# Redesigning a Minibinder Against a Hyphomonas Exonuclease

The target is an exonuclease from Hyphomonas sp., and the binder is a helical protein of 88 residues.

Target sequence: MFVKKFSHIAPPVSIEELKTVESDNGRFYLAPGKKNYPSVTTVCGYEKNKIFAAWRAKNPEEALRTQVRGNTLHEACENYLNNKPIGTLAPNEAMLFHNMKRGVDRIDNVRALEAPLWSHNLRLAGRVDCVAEFDGKLSIIDFKGSTRKKNPSKISNYFCQATAYSIMWKEMMGENIEQIVVLISSEDGANQIFVKNPMEYVPELKRMLDLYYKENAELLVEKQEESLF

Starting binder: MESLRDFFKELLKEFGLDDEEFETYYALLEEKIEEFGIELDEETLEIIEEKLRDMFEVMMQYDVDFNNETVVEFFEIMLEELKEELNN

Here is the predicted structure of the unmutated complex.
């Protein structure tokens, strides 16, 4: 089977790496102007994370399995889109990637892969999976491994994450993202492609941000000089 | 209670679970409610229904598999939280 060759287009503005800090409150990014912002995944998962964290504490082996599965899938997609070998995959991982290729092959003109983005307007930062054209339209593209088929009405947080990245791209680059794309490859054999208008999820993203900052306002206060000795 | 059963059946349909899974999980739910000693009155029932919806949404969003062991663990987490709220 031929490895598909993908074109790459430099974004209008160079993307600089961001320093990160891990804390009990999640991952933070040091954005331009020395602004310390929470991650997209922290904010979008904030409301539901307590329940999941309780389960994860009791089930570390399954939590690790799905984390490794996700990391492996992301690495394979990134290598593939960089025109590099994807390496050797375990049979389950190979099936997930193979099924996802149906959607990944619709990508071209890659602007960024695994890249840090930020927004002063949202007070938010994160690492986007892919910014590229999907079916010829500039898109935020997210890759998900899953245990089973997902009901799109129950995963709006995935679409909110991609919407956040679309706002960040517009702010950083001055370019409009035309659509958000979530590709899901599931162990039950399902292969789902969701193409959404990011404007549809702005109200829900705003609600998530408002809740986060209401309950964590102290984390966003820019500190004065705290000591004069 | 019949209203909780009807609610739970409809909820599981929203998450793509079949009648066999419904019967199995509902029996486990009843067992755990009794084990935790929770009295089902109108107020408590509304809270349980809200928490059940949150539970299945979390399982879907965080990609937790729907199997007997996992569903029971989430029931336990939910009911422990409920019991603490009722004691306040």
């Amino acid at each position: 089977m031929f490895v598909k060759k993908f074109s790459h287009i430099a974004p209008p503005v160079s993307i600089e790496e961001l320093k990160t800090v891990e804390s009990d409150n999640g991952r933070f990014y040091l954005a331009p102007g020395k602004k310390n912002y929470p991650s997209v995944t922290t904010v979008c998962g904030y409301e539901k994370n307590k329940i999941f964290a309780a389960w994860r504490a009791k089930n570390p082996e399954e939590a690790l399995r799905t984390q490794v599965r996700g990391n492996t899938l992301h690495e394979a997609c990134e290598n593939y889109l960089n025109n590099k070998p994807i390496g050797t995959l375990a049979p389950n991982e190979a099936m997930l990637f193979h099924n996802m290729k149906r959607g990944v092959d619709r990508i071209d003109n890659v602007r960024a892969l695994e890249a840090p983005l930020w927004s002063h307007n949202l007070r938010l930062a994160g690492r986007v999976d892919c910014v590229a054209e999907f079916d010829g339209k500039l898109s935020i593209i997210d890759f998900k491994g899953s245990t089973r088929k997902k009901n799109p009405s129950k995963i709006s947080n995935y679409f909110c994450q991609a919407t956040a990245y679309s706002i960040m791209w517009k702010e950083m680059m001055g370019e409009n993202i035309e659509q958000i794309v979530v590709l899901i490859s599931s162990e039950d054999g399902a292969n789902q492609i969701f193409v959404k208008n990011p404007m549809e999820y702005v109200p829900e993203l705003k609600r998530m941000l408002d809740l986060y900052y209401k309950e964590n306002a102290e984390l966003l206060v820019e500190k004065q000089e705290e000591s004069l000795f | 209670m019949e209203s909780l059963r009807d609610f739970f059946k409809e909820l599981l349909k929203e998450f793509g679970l079949d009648d066999e899974e419904f019967e199995t999980y509902y029996a486990l739910l009843e067992e755990k409610i009794e084990e935790f000693g929770i009295e089902l009155d109108e107020e408590t029932l509304e809270i349980i229904e809200e928490k059940l919806r949150d539970m299945f949404e979390v399982m879907m969003q965080y990609d937790v598999d729907f199997n007997n062991e996992t569903v029971v663990e989430f029931f336990e987490i939910m009911l422990e939280e409920l019991k603490e709220e009722l004691n306040n």

The site on the target has two main parts. A helical stretch presents hydrophobic Ile51, Phe52 and Trp55 among several lysines. A second region runs from Ser146 through a loop bearing Arg148 and Lys150 into a helix bearing Lys154. The binder meets them mainly with its third and fourth helices and the loop between.

All structures and binding effects described here are computed, not measured.

## Round 1: Met60→Phe

If the binder undergoes Met60→Phe, its complex with the target is predicted to form far less readily. Both side chains, on helix 3, rest against target Lys150, and the backbone hydrogen bond to it survives. Nearby contacts suffer, however, including binder Gln61's hydrogen bond to the target Lys154 backbone. A rigid ring may fit this charged loop poorly, and the starting design stays.

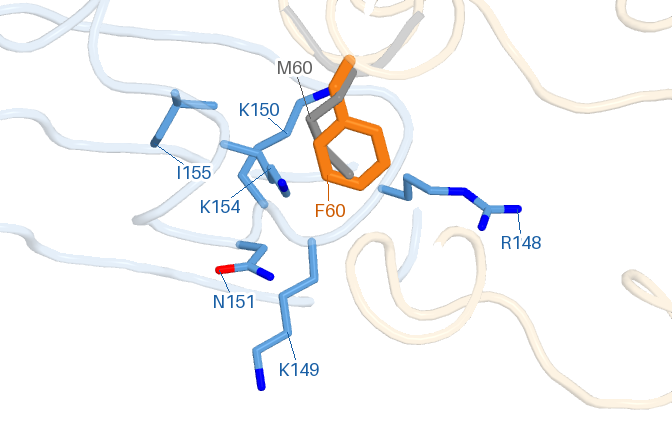
Met60→Phe near target Lys150, Asn151 and Lys154, with the old side chain gray, the new one orange and target residues blue. These views use one predicted model apiece and draw its polar contacts as dashes; the text goes by what most predictions agree on, which may be fewer bonds.

## Round 2: Met55→Ala

Due to Met55→Ala, the modelled interaction is reinforced. Neither residue makes a lasting contact with the target, so contacts do not explain the gain. Alanine favors helices and may steady helix 3. The mutation is carried forward.

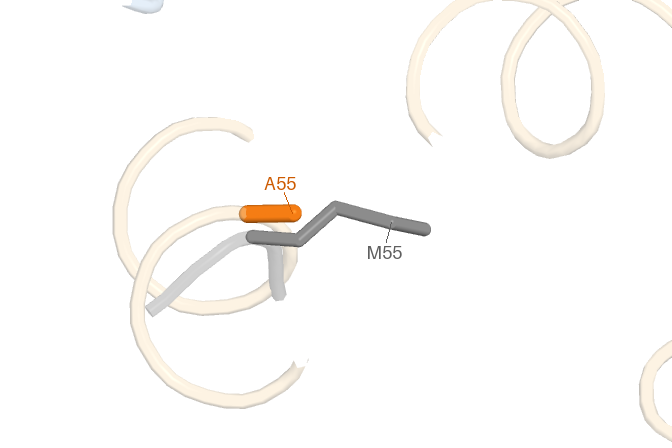
Met55→Ala, with no target residue close enough to be drawn.

## Round 3: Val58→Phe + Phe74→Asp

Predicted binding after Val58→Phe + Phe74→Asp moves sharply downward from the best design so far. Val58 on helix 3 normally nestles against target Lys48, Ile51 and Phe52, while Phe74 on helix 4 covers Ile51 and Trp55. The variant cannot be placed reliably on the target. Crowding at 58, a charge against the hydrophobic patch at 74, or both could be responsible. The pair is dropped.

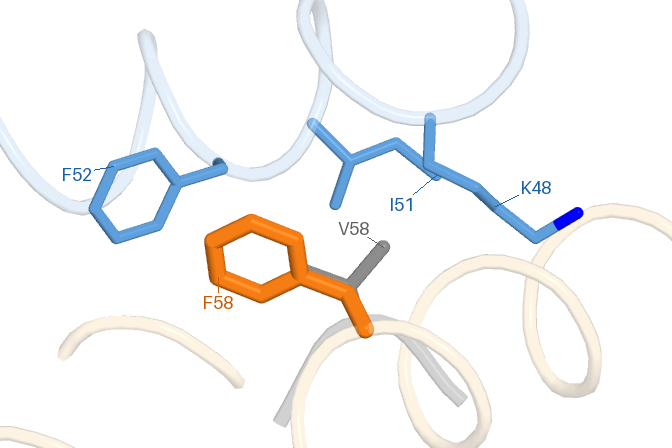
Val58→Phe near target Lys48, Ile51 and Phe52, with the variant laid onto the earlier design's pose.

## Round 4: Asp63→His + Ile77→Val

Asp63→His + Ile77→Val probably brings a large loss in predicted affinity, and the model finds no trustworthy arrangement for the complex. Asp63, in the binder's loop, forms salt bridges with target Arg69 and Lys150 and hydrogen bonds with Ser146 and Thr147. Histidine lacks its negative charge. Valine also shortens a helix 4 side chain that lies on target Ala54 and Trp55, so blame cannot be assigned. Neither is kept.

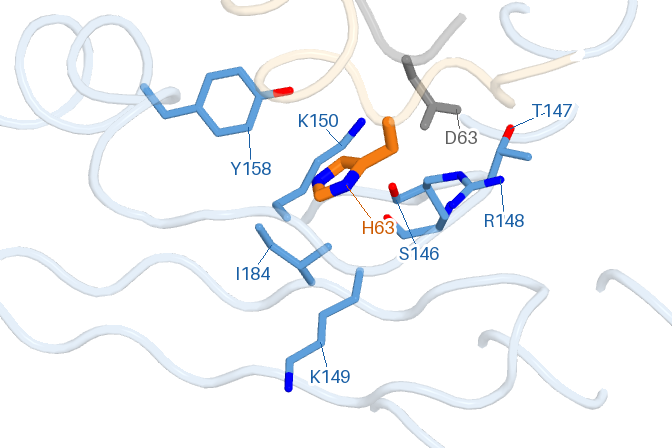
Asp63→His near target Ser146, Thr147 and Lys150, with the variant laid onto the earlier design's pose.

## Round 5: Tyr62→His + Glu80→Asp

Tyr62→His + Glu80→Asp, placed in the best design so far, shifts predicted binding unfavorably. At the end of helix 3, histidine still touches target Phe52 but loses tyrosine's contact with Lys48 and its hydrogen bond to the Gly45 backbone. On helix 4, aspartate gives up glutamate's salt bridge with target Lys58. Both replacements may lack reach, and both are discarded.

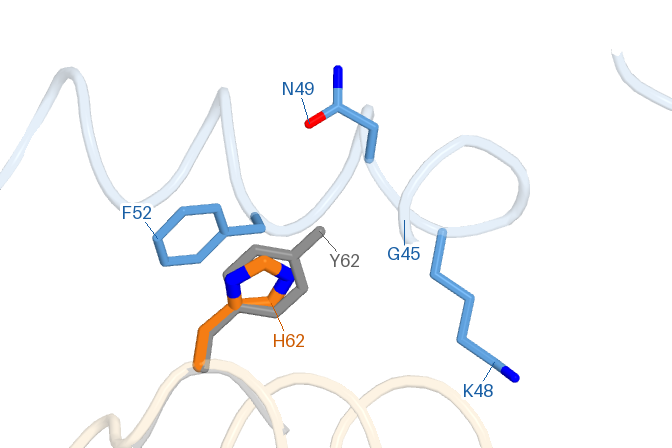
Tyr62→His near target Gly45, Lys48 and Phe52.

## Round 6: Tyr62→Lys

With Tyr62→Lys, the complex is expected to form less readily. Like histidine, lysine retains only the contact with target Phe52. A flexible chain is probably a poor substitute for tyrosine's broad ring, so Tyr62 stays.

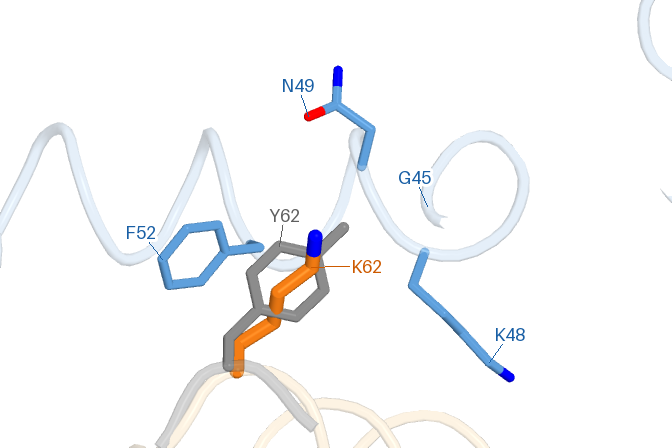
Tyr62→Lys near target Gly45, Lys48 and Phe52.

## Round 7: Met60→Glu + Val64→Ile

Met60→Glu + Val64→Ile reinforces the predicted interaction. Glu60 keeps methionine's contacts with target Lys150 and adds a salt bridge to Arg148, a hydrogen bond to the Asn151 backbone and packing against Lys154. In the binder's loop, Ile64 covers target Phe52 and Trp55 as valine did. Its backbone and that of binder Met59 now hydrogen-bond to Arg148, while binder Asp65 loses its salt bridge there.

An acid suits this basic loop, although the pairing leaves each mutation's share unknown. Both are carried forward.

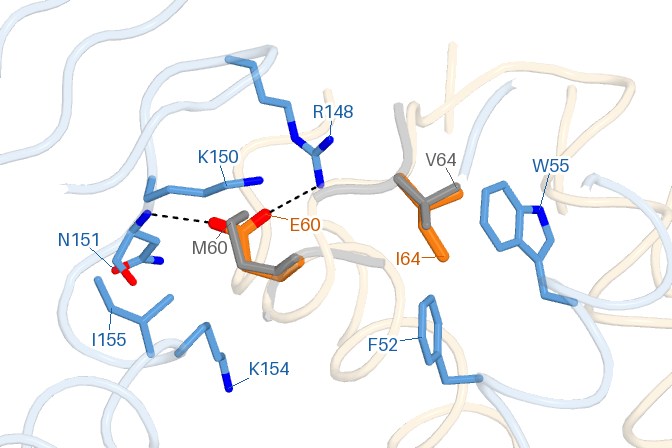
Met60→Glu + Val64→Ile near target Phe52, Trp55, Arg148 and Lys150.

## Round 8: Glu14→Asp + Glu60→Gln

Modelled binding after Glu14→Asp + Glu60→Gln falls far below that of the best design so far. On helix 1, Asp14 preserves the salt bridge to target Lys154 and the backbone hydrogen bond to Asn151. Neutral Gln60 loses the salt bridge to target Arg148, and binder Met59 lets go of that arginine too. The contacts point toward position 60 without proving it. The pair is set aside.

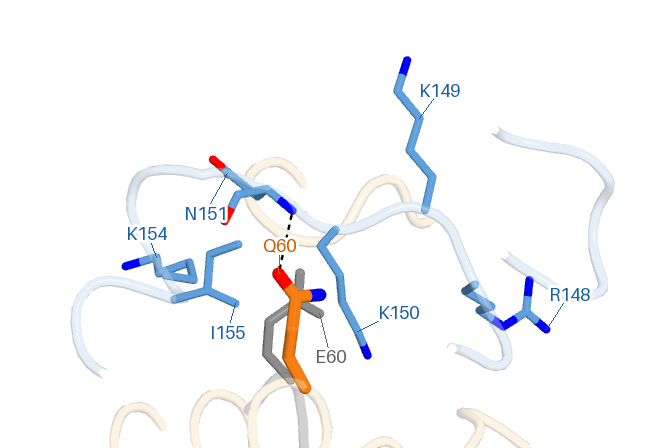
Glu60→Gln near target Arg148, Lys150 and Asn151.

## Round 9: Tyr62→Asn + Asp63→Tyr

The likely result of Tyr62→Asn + Asp63→Tyr is a steep loss in computed affinity. No dependable binding geometry emerges, so new contacts cannot be read. The variant removes both the ring lying on target Phe52 and the carboxylate bridging Arg69 and Lys150, and bulky tyrosine may not fit where aspartate sat. Neither mutation is retained.

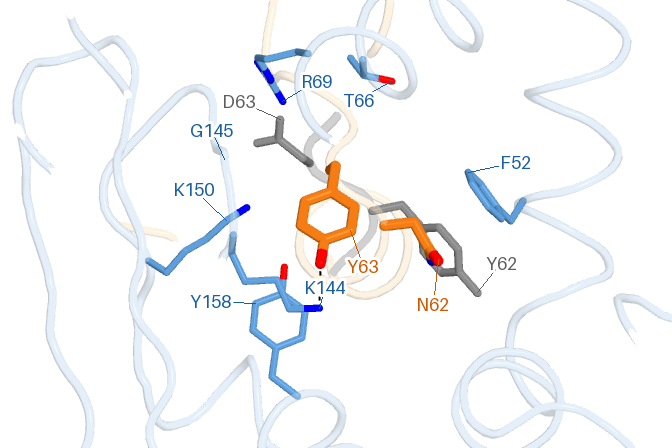
Tyr62→Asn + Asp63→Tyr near target Phe52, Arg69, Lys150 and Tyr158.

## Round 10: Asp63→Tyr + Phe74→Gln

Introducing Asp63→Tyr + Phe74→Gln shifts predicted binding very unfavorably, and the binder's placement is again uncertain. The charged anchor at 63 disappears, while a polar amide replaces the ring covering target Ile51 and Trp55. Either change could be costly, and both are dropped.

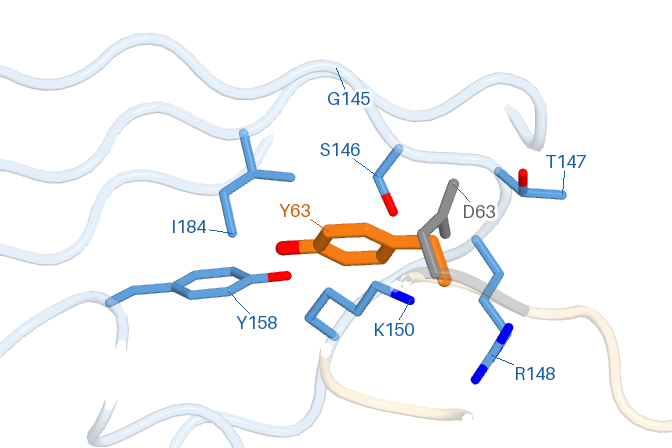
Asp63→Tyr near target Ser146, Thr147 and Lys150, with the variant laid onto the earlier design's pose.

## Round 11: Met59→Phe + Phe74→Leu

If the binder undergoes Met59→Phe + Phe74→Leu, the modelled complex forms much less readily. Position 59 on helix 3 keeps its backbone hydrogen bond to target Arg148. Leu74, however, only grazes target Ile51 and no longer reaches Trp55, and binder Ile64 slips off Phe52. Leucine may be too small to fill this space, though Phe59 could also disturb the fit. The pair is not kept.

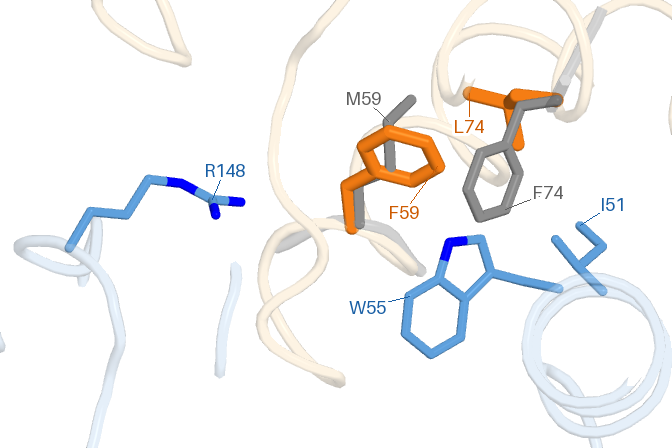
Met59→Phe + Phe74→Leu near target Ile51, Trp55 and Arg148.

## Round 12: Asp65→Ser + Glu73→Gln

Due to Asp65→Ser + Glu73→Gln, the computed interaction is strengthened. Loop position 65 merely brushes target Thr147 and Arg148, before and after. On helix 4, Gln73 keeps the hydrogen bond to target Asn59 and adds one to Trp55, while binder Glu76 gains a salt bridge with Lys58. An amide can both donate and accept hydrogen bonds, which may suit this spot, but neither mutation is tested alone. Both are carried forward.

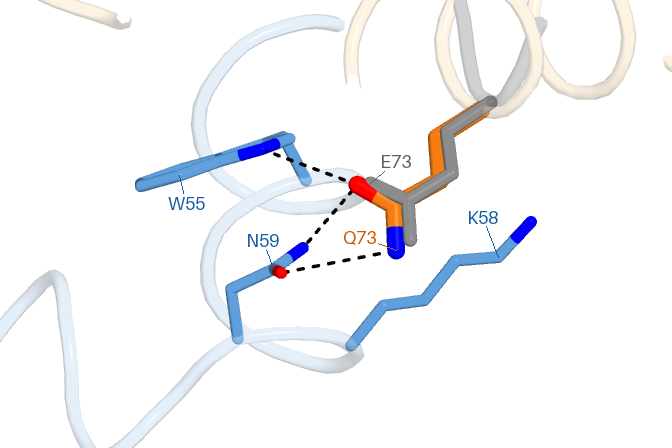
Glu73→Gln near target Trp55, Lys58 and Asn59.

## Round 13: Glu60→Gln

Per the model, binding after Glu60→Gln moves far downward from the best design so far. Glutamine holds on to target Lys150 and Asn151 but cannot form the salt bridge to Arg148. Binder Met59 and Gln61 also lose hydrogen bonds to the target. Because the side chains are nearly the same shape, the negative charge appears decisive, and this mutation could by itself account for round 8. Glu60 stays.

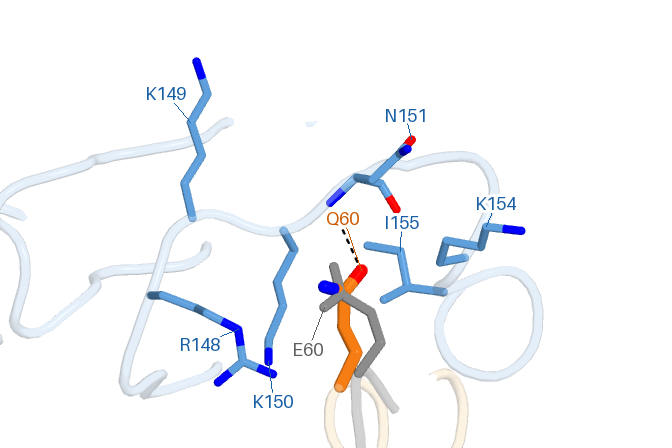
Glu60→Gln near target Arg148, Lys150, Asn151 and Lys154.

## Round 14: Tyr62→Ala

Tyr62→Ala probably means a loss in predicted affinity. In the best design so far, Tyr62 packs only against target Phe52, and alanine still touches that residue. The contacts alone do not explain the loss, but a methyl group presumably buries less surface than a ring. Tyrosine remains.

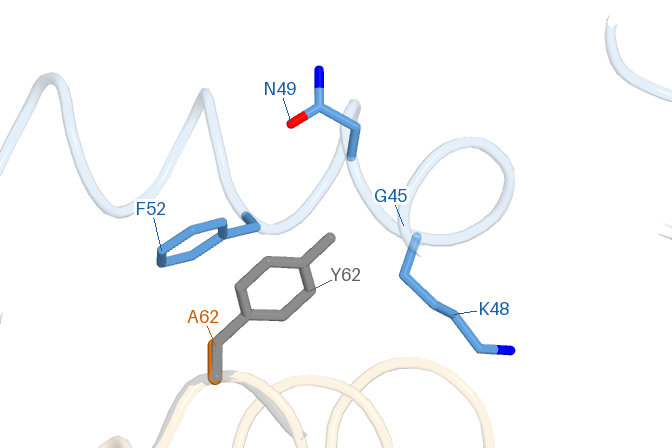
Tyr62→Ala near target Gly45, Lys48 and Phe52.

## Round 15: Tyr62→Asn

Tyr62→Asn, placed in the best design so far, shifts modelled binding unfavorably. Asparagine touches target Phe52, but binder Asp54 loses its salt bridge to Lys48. A small polar group probably covers Phe52 poorly, and it is not adopted. The milder setback compared with round 9 suggests that Asp63→Tyr contributed substantially there.

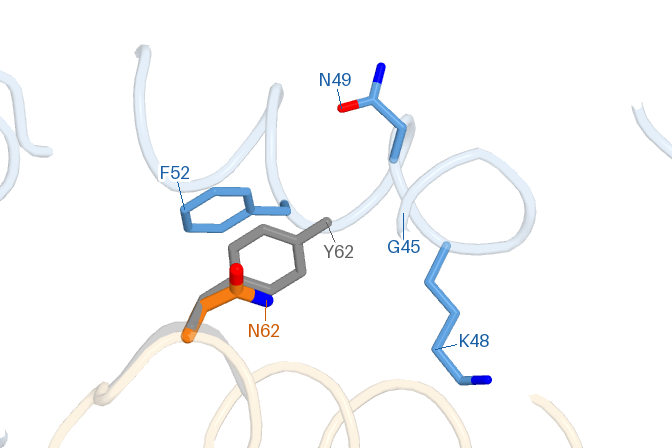
Tyr62→Asn beside target Lys48, Asn49 and Phe52.

## Round 16: Thr70→Asn + Glu81→Ile

With Thr70→Asn + Glu81→Ile, the complex is predicted to form more readily. Both lie on helix 4. Asn70 hydrogen-bonds to target Trp55, which threonine scarcely reached. Ile81 trades a salt bridge with target Lys50 for packing against it, and binder Glu84 takes over the bridge. Binder Ile77 also gains contact with target Ile51.

Lysine offers a hydrocarbon stem as well as a charged tip, and this arrangement may exploit both. The mutations are carried forward together, their separate effects unknown.

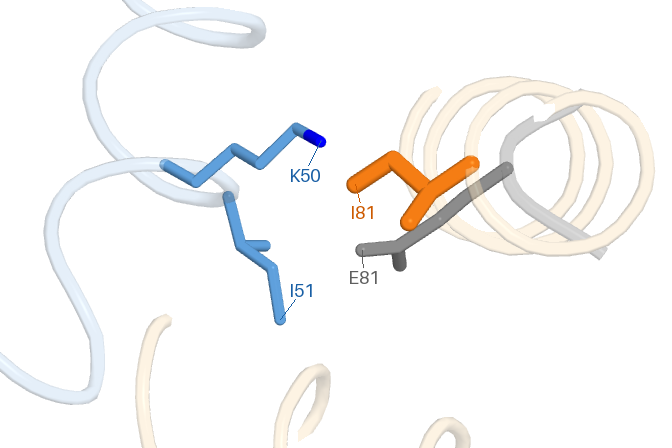
Glu81→Ile near target Lys50 and Ile51.

## Round 17: Val58→His

Due to Val58→His, the predicted interaction is severely undermined. Histidine gains a hydrogen bond to the target Lys48 backbone but loses valine's contact with Phe52, and binder Asp54 and Glu57 no longer pack against Lys48. Together with round 3, this suggests a space too tight for a ring. Val58 stays.

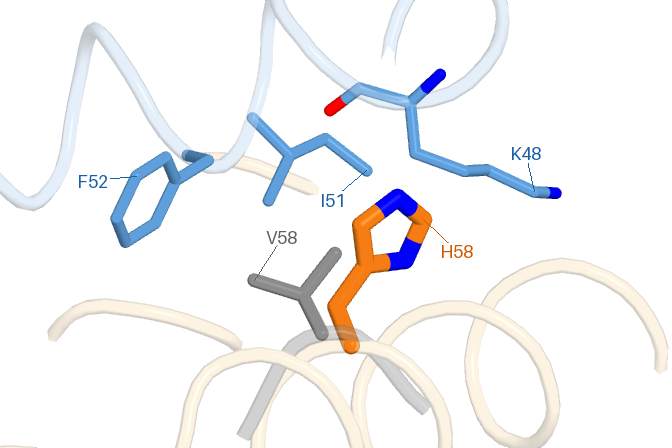
Val58→His near target Lys48, Ile51 and Phe52.

## What the target wants from a binder

The best design overall comes from round 16 and carries Met55→Ala + Met60→Glu + Val64→Ile + Asp65→Ser + Thr70→Asn + Glu73→Gln + Glu81→Ile. It is predicted to bind far better than the starting design, with a confidently modelled interface.

Final binder: MESLRDFFKELLKEFGLDDEEFETYYALLEEKIEEFGIELDEETLEIIEEKLRDAFEVMEQYDISFNNENVVQFFEIMLEILKEELNN

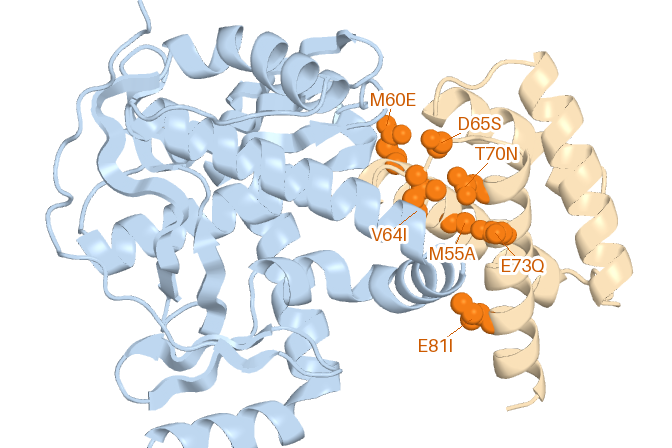
The whole final complex, with the target pale blue, the binder pale orange and side chains that differ from the start as orange spheres.

The predictions favor precisely placed acids against the target's basic residues. Binder Glu60 pairs with Arg148, and Asp63 bridges Arg69 and Lys150. The evidence for Glu60 is direct, whereas Asp63 is only ever changed alongside another residue.

Against target Ile51, Phe52 and Trp55, they favor hydrophobic side chains of matching size: compact valine at binder position 58, tyrosine at 62, isoleucine at 64 and 77, and phenylalanine at 74. Of these, only 58 and 62 are tested alone. At the rim, the favored combinations put amides at 70 and 73 beside target Trp55 and isoleucine at 81 against Lys50. Away from the interface, alanine is preferred to methionine at 55.

The predictions argue against rings at binder position 58, phenylalanine or glutamine at 60, and histidine, lysine, alanine or asparagine at 62. Replacing Asp63 or Phe74 is also best avoided, since every variant that does so is predicted to bind far worse.